The target is a carboxymuconolactone decarboxylase-like domain-containing protein from Lysobacter.

Target sequence: METAMSARLDYNAVDPQGTRALAGLQSYVDKSGLERSLIDLVNVRISQINGCAYCLRVHTEEAVARGESHRRLHLLRVWAEGPFTARERAALAWAEAITAVNQAPVSDAVYAGVSEHFGDHDLVALTYAAISMNAWNRLAIAFRKPDPALAA

Starting minibinder: NPLTRDEAAERIAELIREYLDQDVEIVRVDGEIFFVLSSGEVYELKDFNGDPALAEEYLRRLR

All structures and outcomes here are computed, and none is measured by experiment.

The first trial is p.Glu44Thr, on the binder's third strand, where the glutamate hydrogen-bonds to target Asn12. There is reason to expect that binding is about as strong as before, so the start remains the running best. Threonine gives up that bond and only grazes target Arg20, while contacts shift around binder residues 30 to 32. The bond seems dispensable.

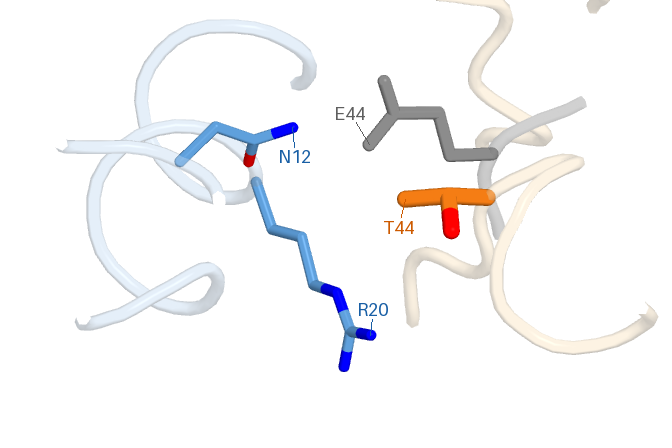
The p.Glu44Thr edit near target Asn12 and Arg20, with the old side chain gray, the new one orange and target residues blue. Each close-up shows one of several predicted models, with close polar atoms joined by dashes; the description keeps to bonds found in a majority of the models.

On the second strand, p.Val36Ala shortens a valine that rests against target Ser27. Under this edit, predicted binding is worse. The variant cannot be placed reliably on the target, but the valine's methyl groups probably supply packing that alanine cannot.

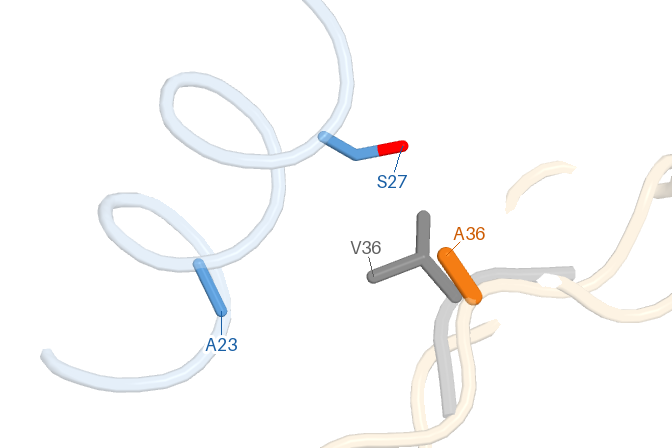
The p.Val36Ala edit beside target Ala23 and Ser27.

With p.Val36Tyr, the same valine against target Ser27 becomes an aromatic residue. Should this edit be made, recognition is expected to deteriorate sharply. Again no dependable pose emerges. A ring may be too much for the space against the target helix, which seems to suit something valine-sized.

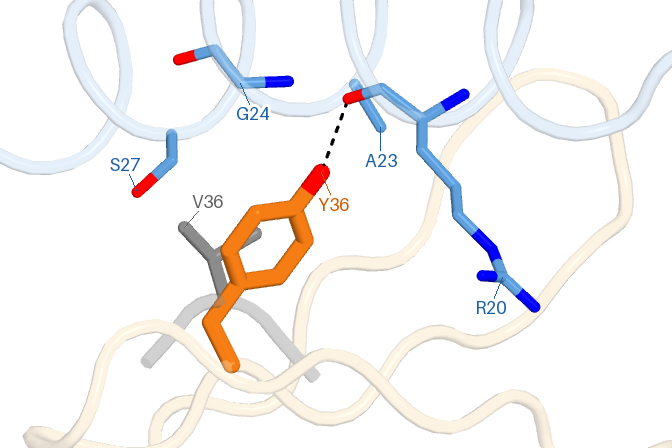
The p.Val36Tyr edit with target Arg20, Ala23, Gly24 and Ser27.

The edit p.Asp30Met lies in the loop joining the binder's first two strands. The aspartate hydrogen-bonds to target Tyr11, forms a salt bridge with Lys145, touches Trp136 and makes a backbone hydrogen bond with Tyr54. Should methionine be adopted, the target is predicted to be held more tightly, and this becomes the running best. Met30 keeps the backbone bond and lies against target Tyr54, Cys55 and Trp136. Burying a flexible, nonpolar side chain there apparently outweighs the lost polar contacts, which include salt bridges from binder Glu25 and Glu32.

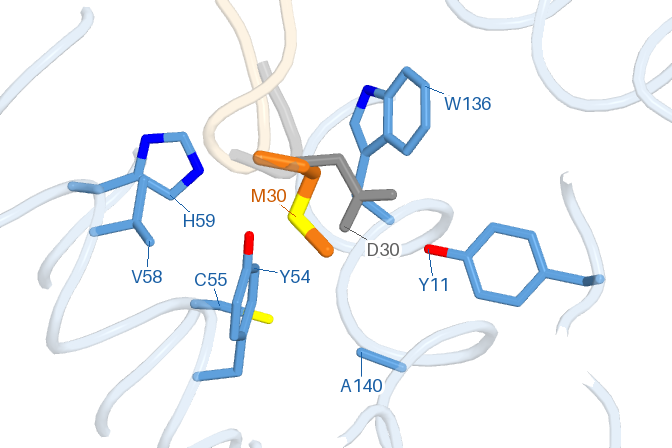
The p.Asp30Met edit among target Tyr11, Tyr54, Cys55 and Trp136.

Next is p.Val27Met, replacing a first-strand valine that sits on target Gln26 and Ser27. Here modelled binding worsens greatly. There is no trustworthy pose to inspect, though a compact, beta-branched residue plausibly suits both the strand and its close approach to the helix.

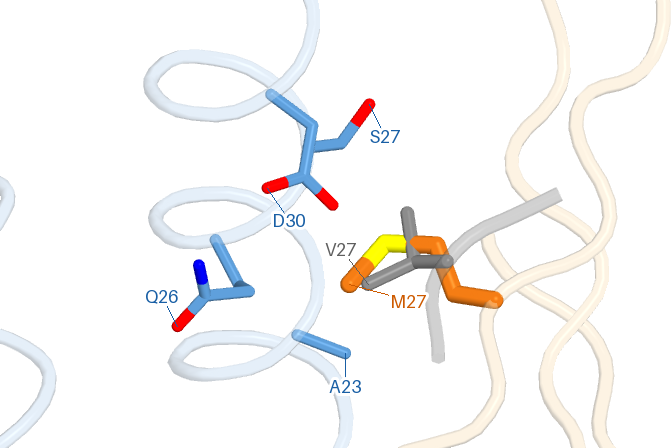
The p.Val27Met edit facing target Ala23, Gln26, Ser27 and Asp30.

The edit p.Phe34Leu removes a second-strand ring that contacts target Thr19, Ala23 and Trp136. There is reason to expect much weaker binding. No convincing complex results, perhaps because leucine, although hydrophobic, cannot cover the surface that a broad, flat ring does.

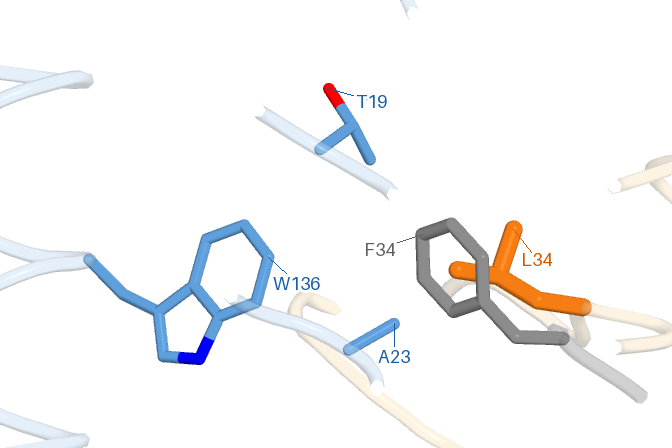
The p.Phe34Leu edit with target Thr19, Ala23 and Trp136.

On the same strand, p.Glu32Tyr replaces a glutamate that now only brushes target Lys145. Under this edit, computed binding is better, and Tyr32 joins Met30 in the running best. The tyrosine hydrogen-bonds to target Tyr11 and Lys145 and leans on Tyr11, Asn12 and Trp136. It seems to fill space that the glutamate leaves unused.

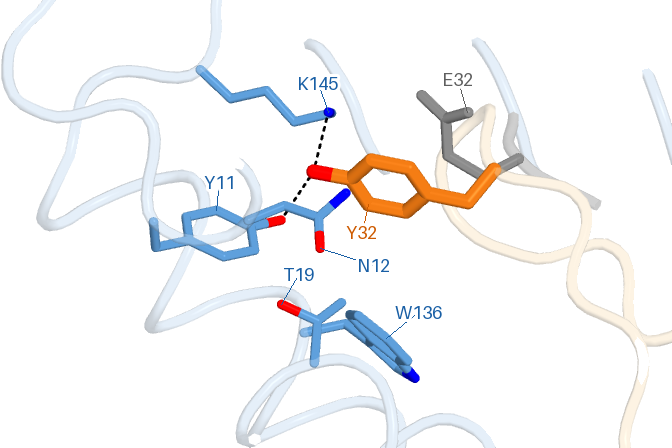
The p.Glu32Tyr edit among target Tyr11, Asn12, Trp136 and Lys145.

Back on the first strand, p.Glu25Asn changes a glutamate lying against target Lys31, near the like charge of target Asp30. With this edit made, recognition is predicted to improve, so it too is carried forward. Asn25 retains the Lys31 contact and hydrogen-bonds to target Ser27. Farther off, binder Met30 gains packing and a backbone hydrogen bond with target Lys145, and binder Gly31 gains a backbone bond to target Tyr54. Either the shorter side chain or the loss of charge could be responsible.

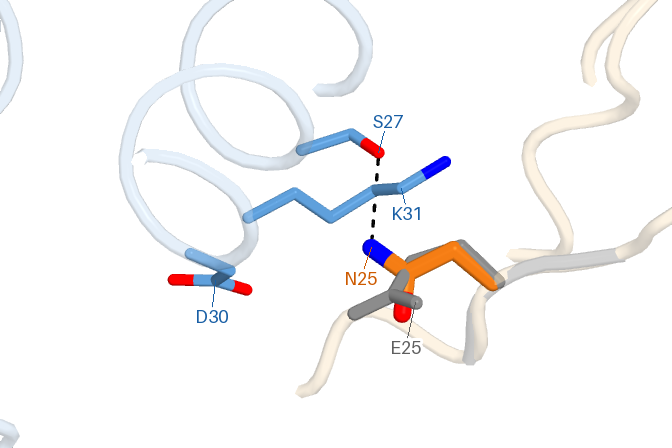
The p.Glu25Asn edit near target Ser27, Asp30 and Lys31.

The edit p.Gly31Lys puts a side chain on the loop glycine whose backbone bonds to target Tyr54. Should it be adopted, the target is expected to be held far more weakly. The lysine comes near the positive charge of target Arg57, the Tyr54 bond disappears, and binder Met30 loses its backbone bond to target Lys145. Repulsion may contribute, but the turn may also need a backbone shape that glycine adopts most easily.

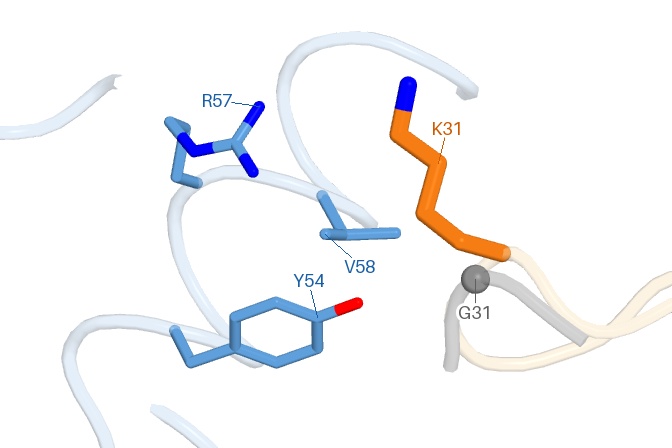
The p.Gly31Lys edit beside target Tyr54, Arg57 and Val58.

With p.Tyr32Met, the binder gives up the tyrosine that hydrogen-bonds to target Tyr11 and Lys145 and touches Tyr11 and Asn12. Predicted binding roughly holds, and the running best keeps tyrosine. Methionine makes neither bond but settles against target Asn12, Thr19 and Trp136. This suggests that tyrosine's advantage over glutamate owes more to packing than to its hydroxyl.

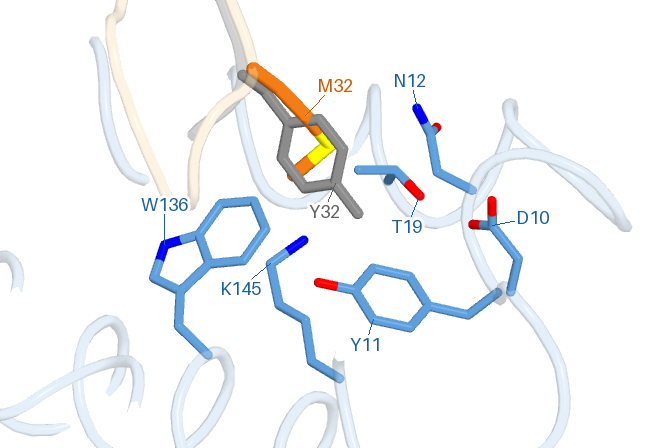
The p.Tyr32Met edit among target Tyr11, Asn12, Thr19, Trp136 and Lys145.

In the binder's second helix, p.Leu59Phe alters a leucine with no consistent target contact. There is reason to expect neither stronger nor weaker binding, and leucine stays. Phenylalanine is equally uninvolved in the interface, which probably explains the indifference.

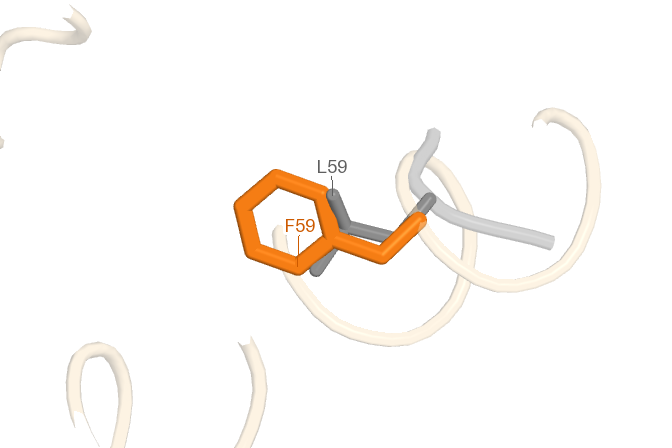
The p.Leu59Phe edit, with no target residue close enough to draw.

The edit p.Asn25Asp puts a charge on the residue that bonds to target Ser27 and touches target Lys31. Under it, modelled binding is essentially unaffected, and asparagine is retained. Aspartate keeps both contacts despite the nearby target Asp30, although binder Gly31 loses its bond to target Tyr54. Since a short acid does about as well as the amide, glutamate's drawback is more likely length than charge.

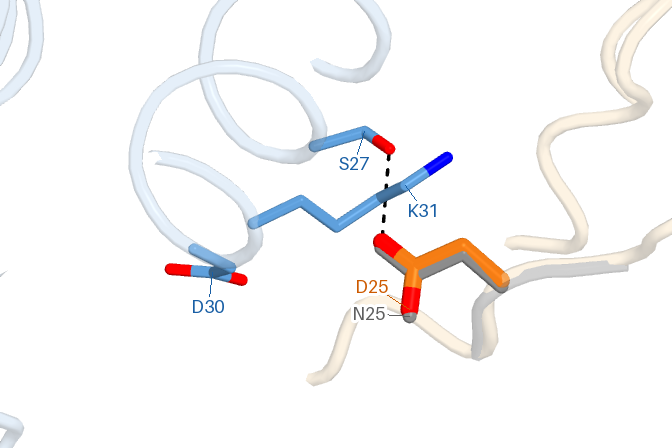
The p.Asn25Asp edit near target Ser27, Asp30 and Lys31.

In the loop, p.Met30Tyr replaces the methionine nestled among target Tyr54, Cys55, Trp136 and Lys145. Should this edit be made, recognition is predicted to deteriorate. Tyrosine preserves those contacts, reaches target His59 and Ala140, and hydrogen-bonds to His59 and Asn137, while binder Val29 loses touch with target Gln26. The richer contacts do not explain the result, though the rigid ring may nudge the neighboring strand out of place.

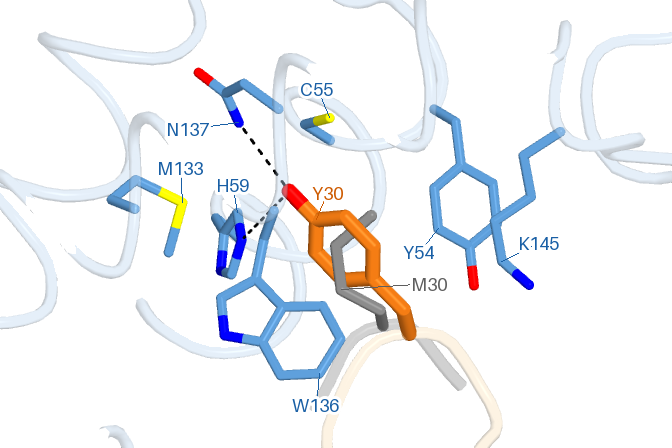
The p.Met30Tyr edit among target Tyr54, Cys55, His59, Trp136, Asn137 and Lys145.

The edit p.Phe34Tyr adds a hydroxyl to the ring now lying across target Thr19, Arg20 and Ala23. If it is adopted, the target is expected to be held more weakly. The ring keeps its contacts and gains hydrogen bonds to target Asn12 and Thr19, but binder Val29 again leaves target Gln26. The new bonds may not repay the cost of stripping water from the hydroxyl and making room for it.

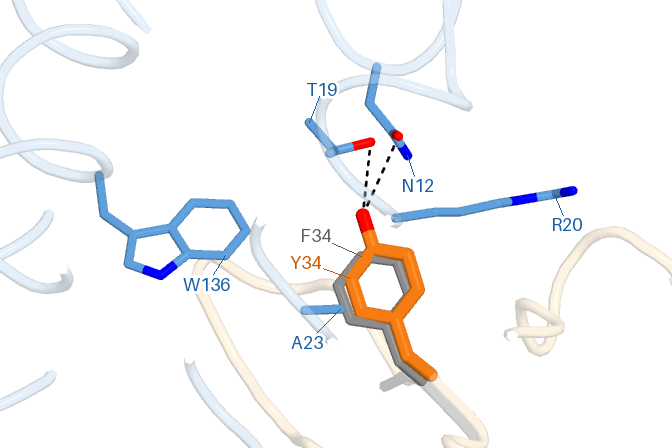
The p.Phe34Tyr edit with target Asn12, Thr19, Arg20 and Ala23.

On the third strand, p.Val42Tyr enlarges a valine that rests on target Arg20. In this case computed binding worsens markedly. Tyrosine still touches Arg20, and binder Met30 and Phe34 gain contacts with target His59 and Trp136, respectively. However, Met30 loses its hold on target Lys145, and binder Gly31 its bond to target Tyr54. The extra bulk may tilt the binder and unseat the loop.

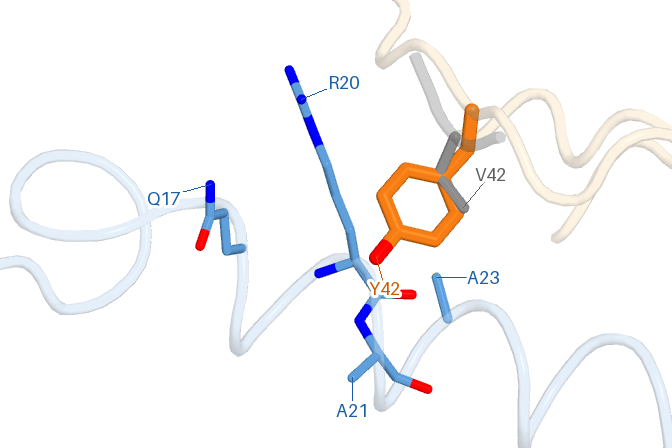
The p.Val42Tyr edit beside target Gln17, Arg20, Ala21 and Ala23.

With p.Gly31Ile, a branched hydrophobic residue replaces the glycine bonded to target Tyr54. There is reason to expect far weaker binding. The variant finds no reliable pose. Because an uncharged residue fares badly too, as lysine does, crowding or backbone strain is the likelier common cause.

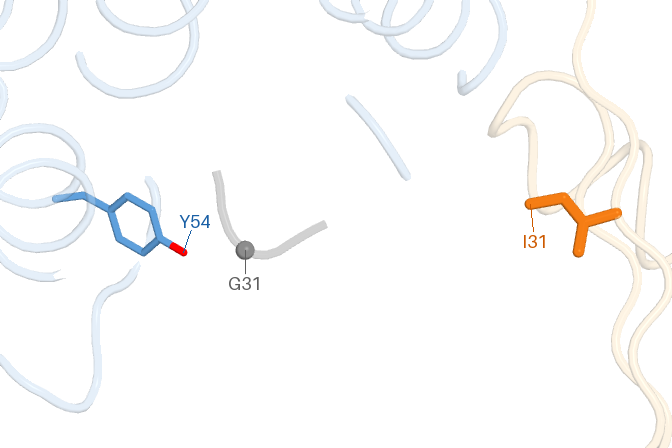
The p.Gly31Ile variant laid onto the earlier design's pose, near target Tyr54.

The edit p.Glu44Ala trims the glutamate that hydrogen-bonds to target Asn12. Under this edit, predicted binding is worse. Alanine makes no lasting target contact. Threonine loses the same bond without penalty, so the difference may lie in its greater strand preference or its slight reach toward the target.

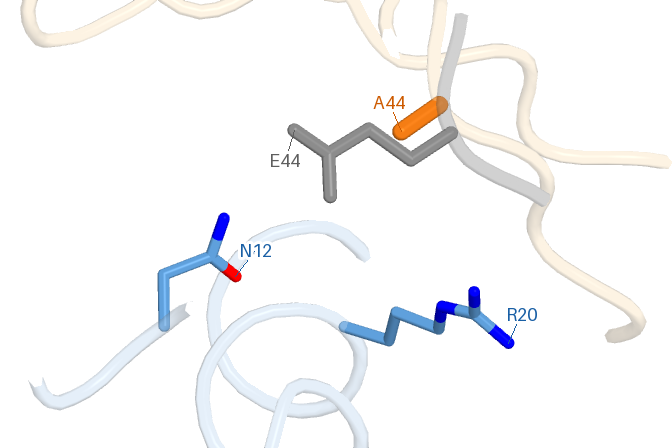
The p.Glu44Ala edit near target Asn12 and Arg20.

The best design overall combines p.Glu25Asn, p.Asp30Met and p.Glu32Tyr. It is predicted to bind far better than the start, through a confidently modelled interface.

Final sequence: NPLTRDEAAERIAELIREYLDQDVNIVRVMGYIFFVLSSGEVYELKDFNGDPALAEEYLRRLR

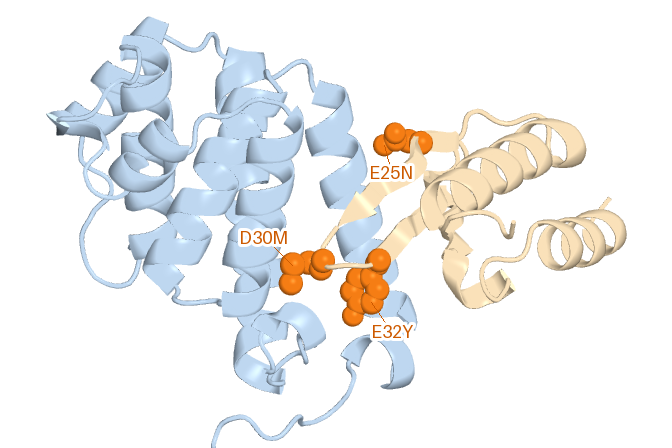
The whole final complex, with the target pale blue, the binder pale orange and the side chains that differ from the start as orange spheres.

For this target, the predictions favor a sheet that fits closely against its helices. Compact valines suit binder positions 27, 36 and 42, along the target helix running from Arg20 to Ser27, and position 34 prefers phenylalanine to leucine or tyrosine. The loop does best with flexible, nonpolar Met30 against target Tyr54, Cys55 and Trp136, followed by Gly31 and then a sizable packing residue, tyrosine or methionine, at 32. At the edges, binder position 25 favors a short polar side chain that bonds to target Ser27, and 44 accepts glutamate or threonine. Binder Val29 contacts target Gln26 and Trp136, and binder Asp47 pairs with target Arg20, though neither position is varied.

The predictions argue against bulkier residues at binder positions 27, 36 and 42, alanine at 36 or 44, and replacing Gly31. They also disfavor tyrosine at 30 and 34, where extra hydrogen bonds appear to matter less than the fit of the surrounding interface.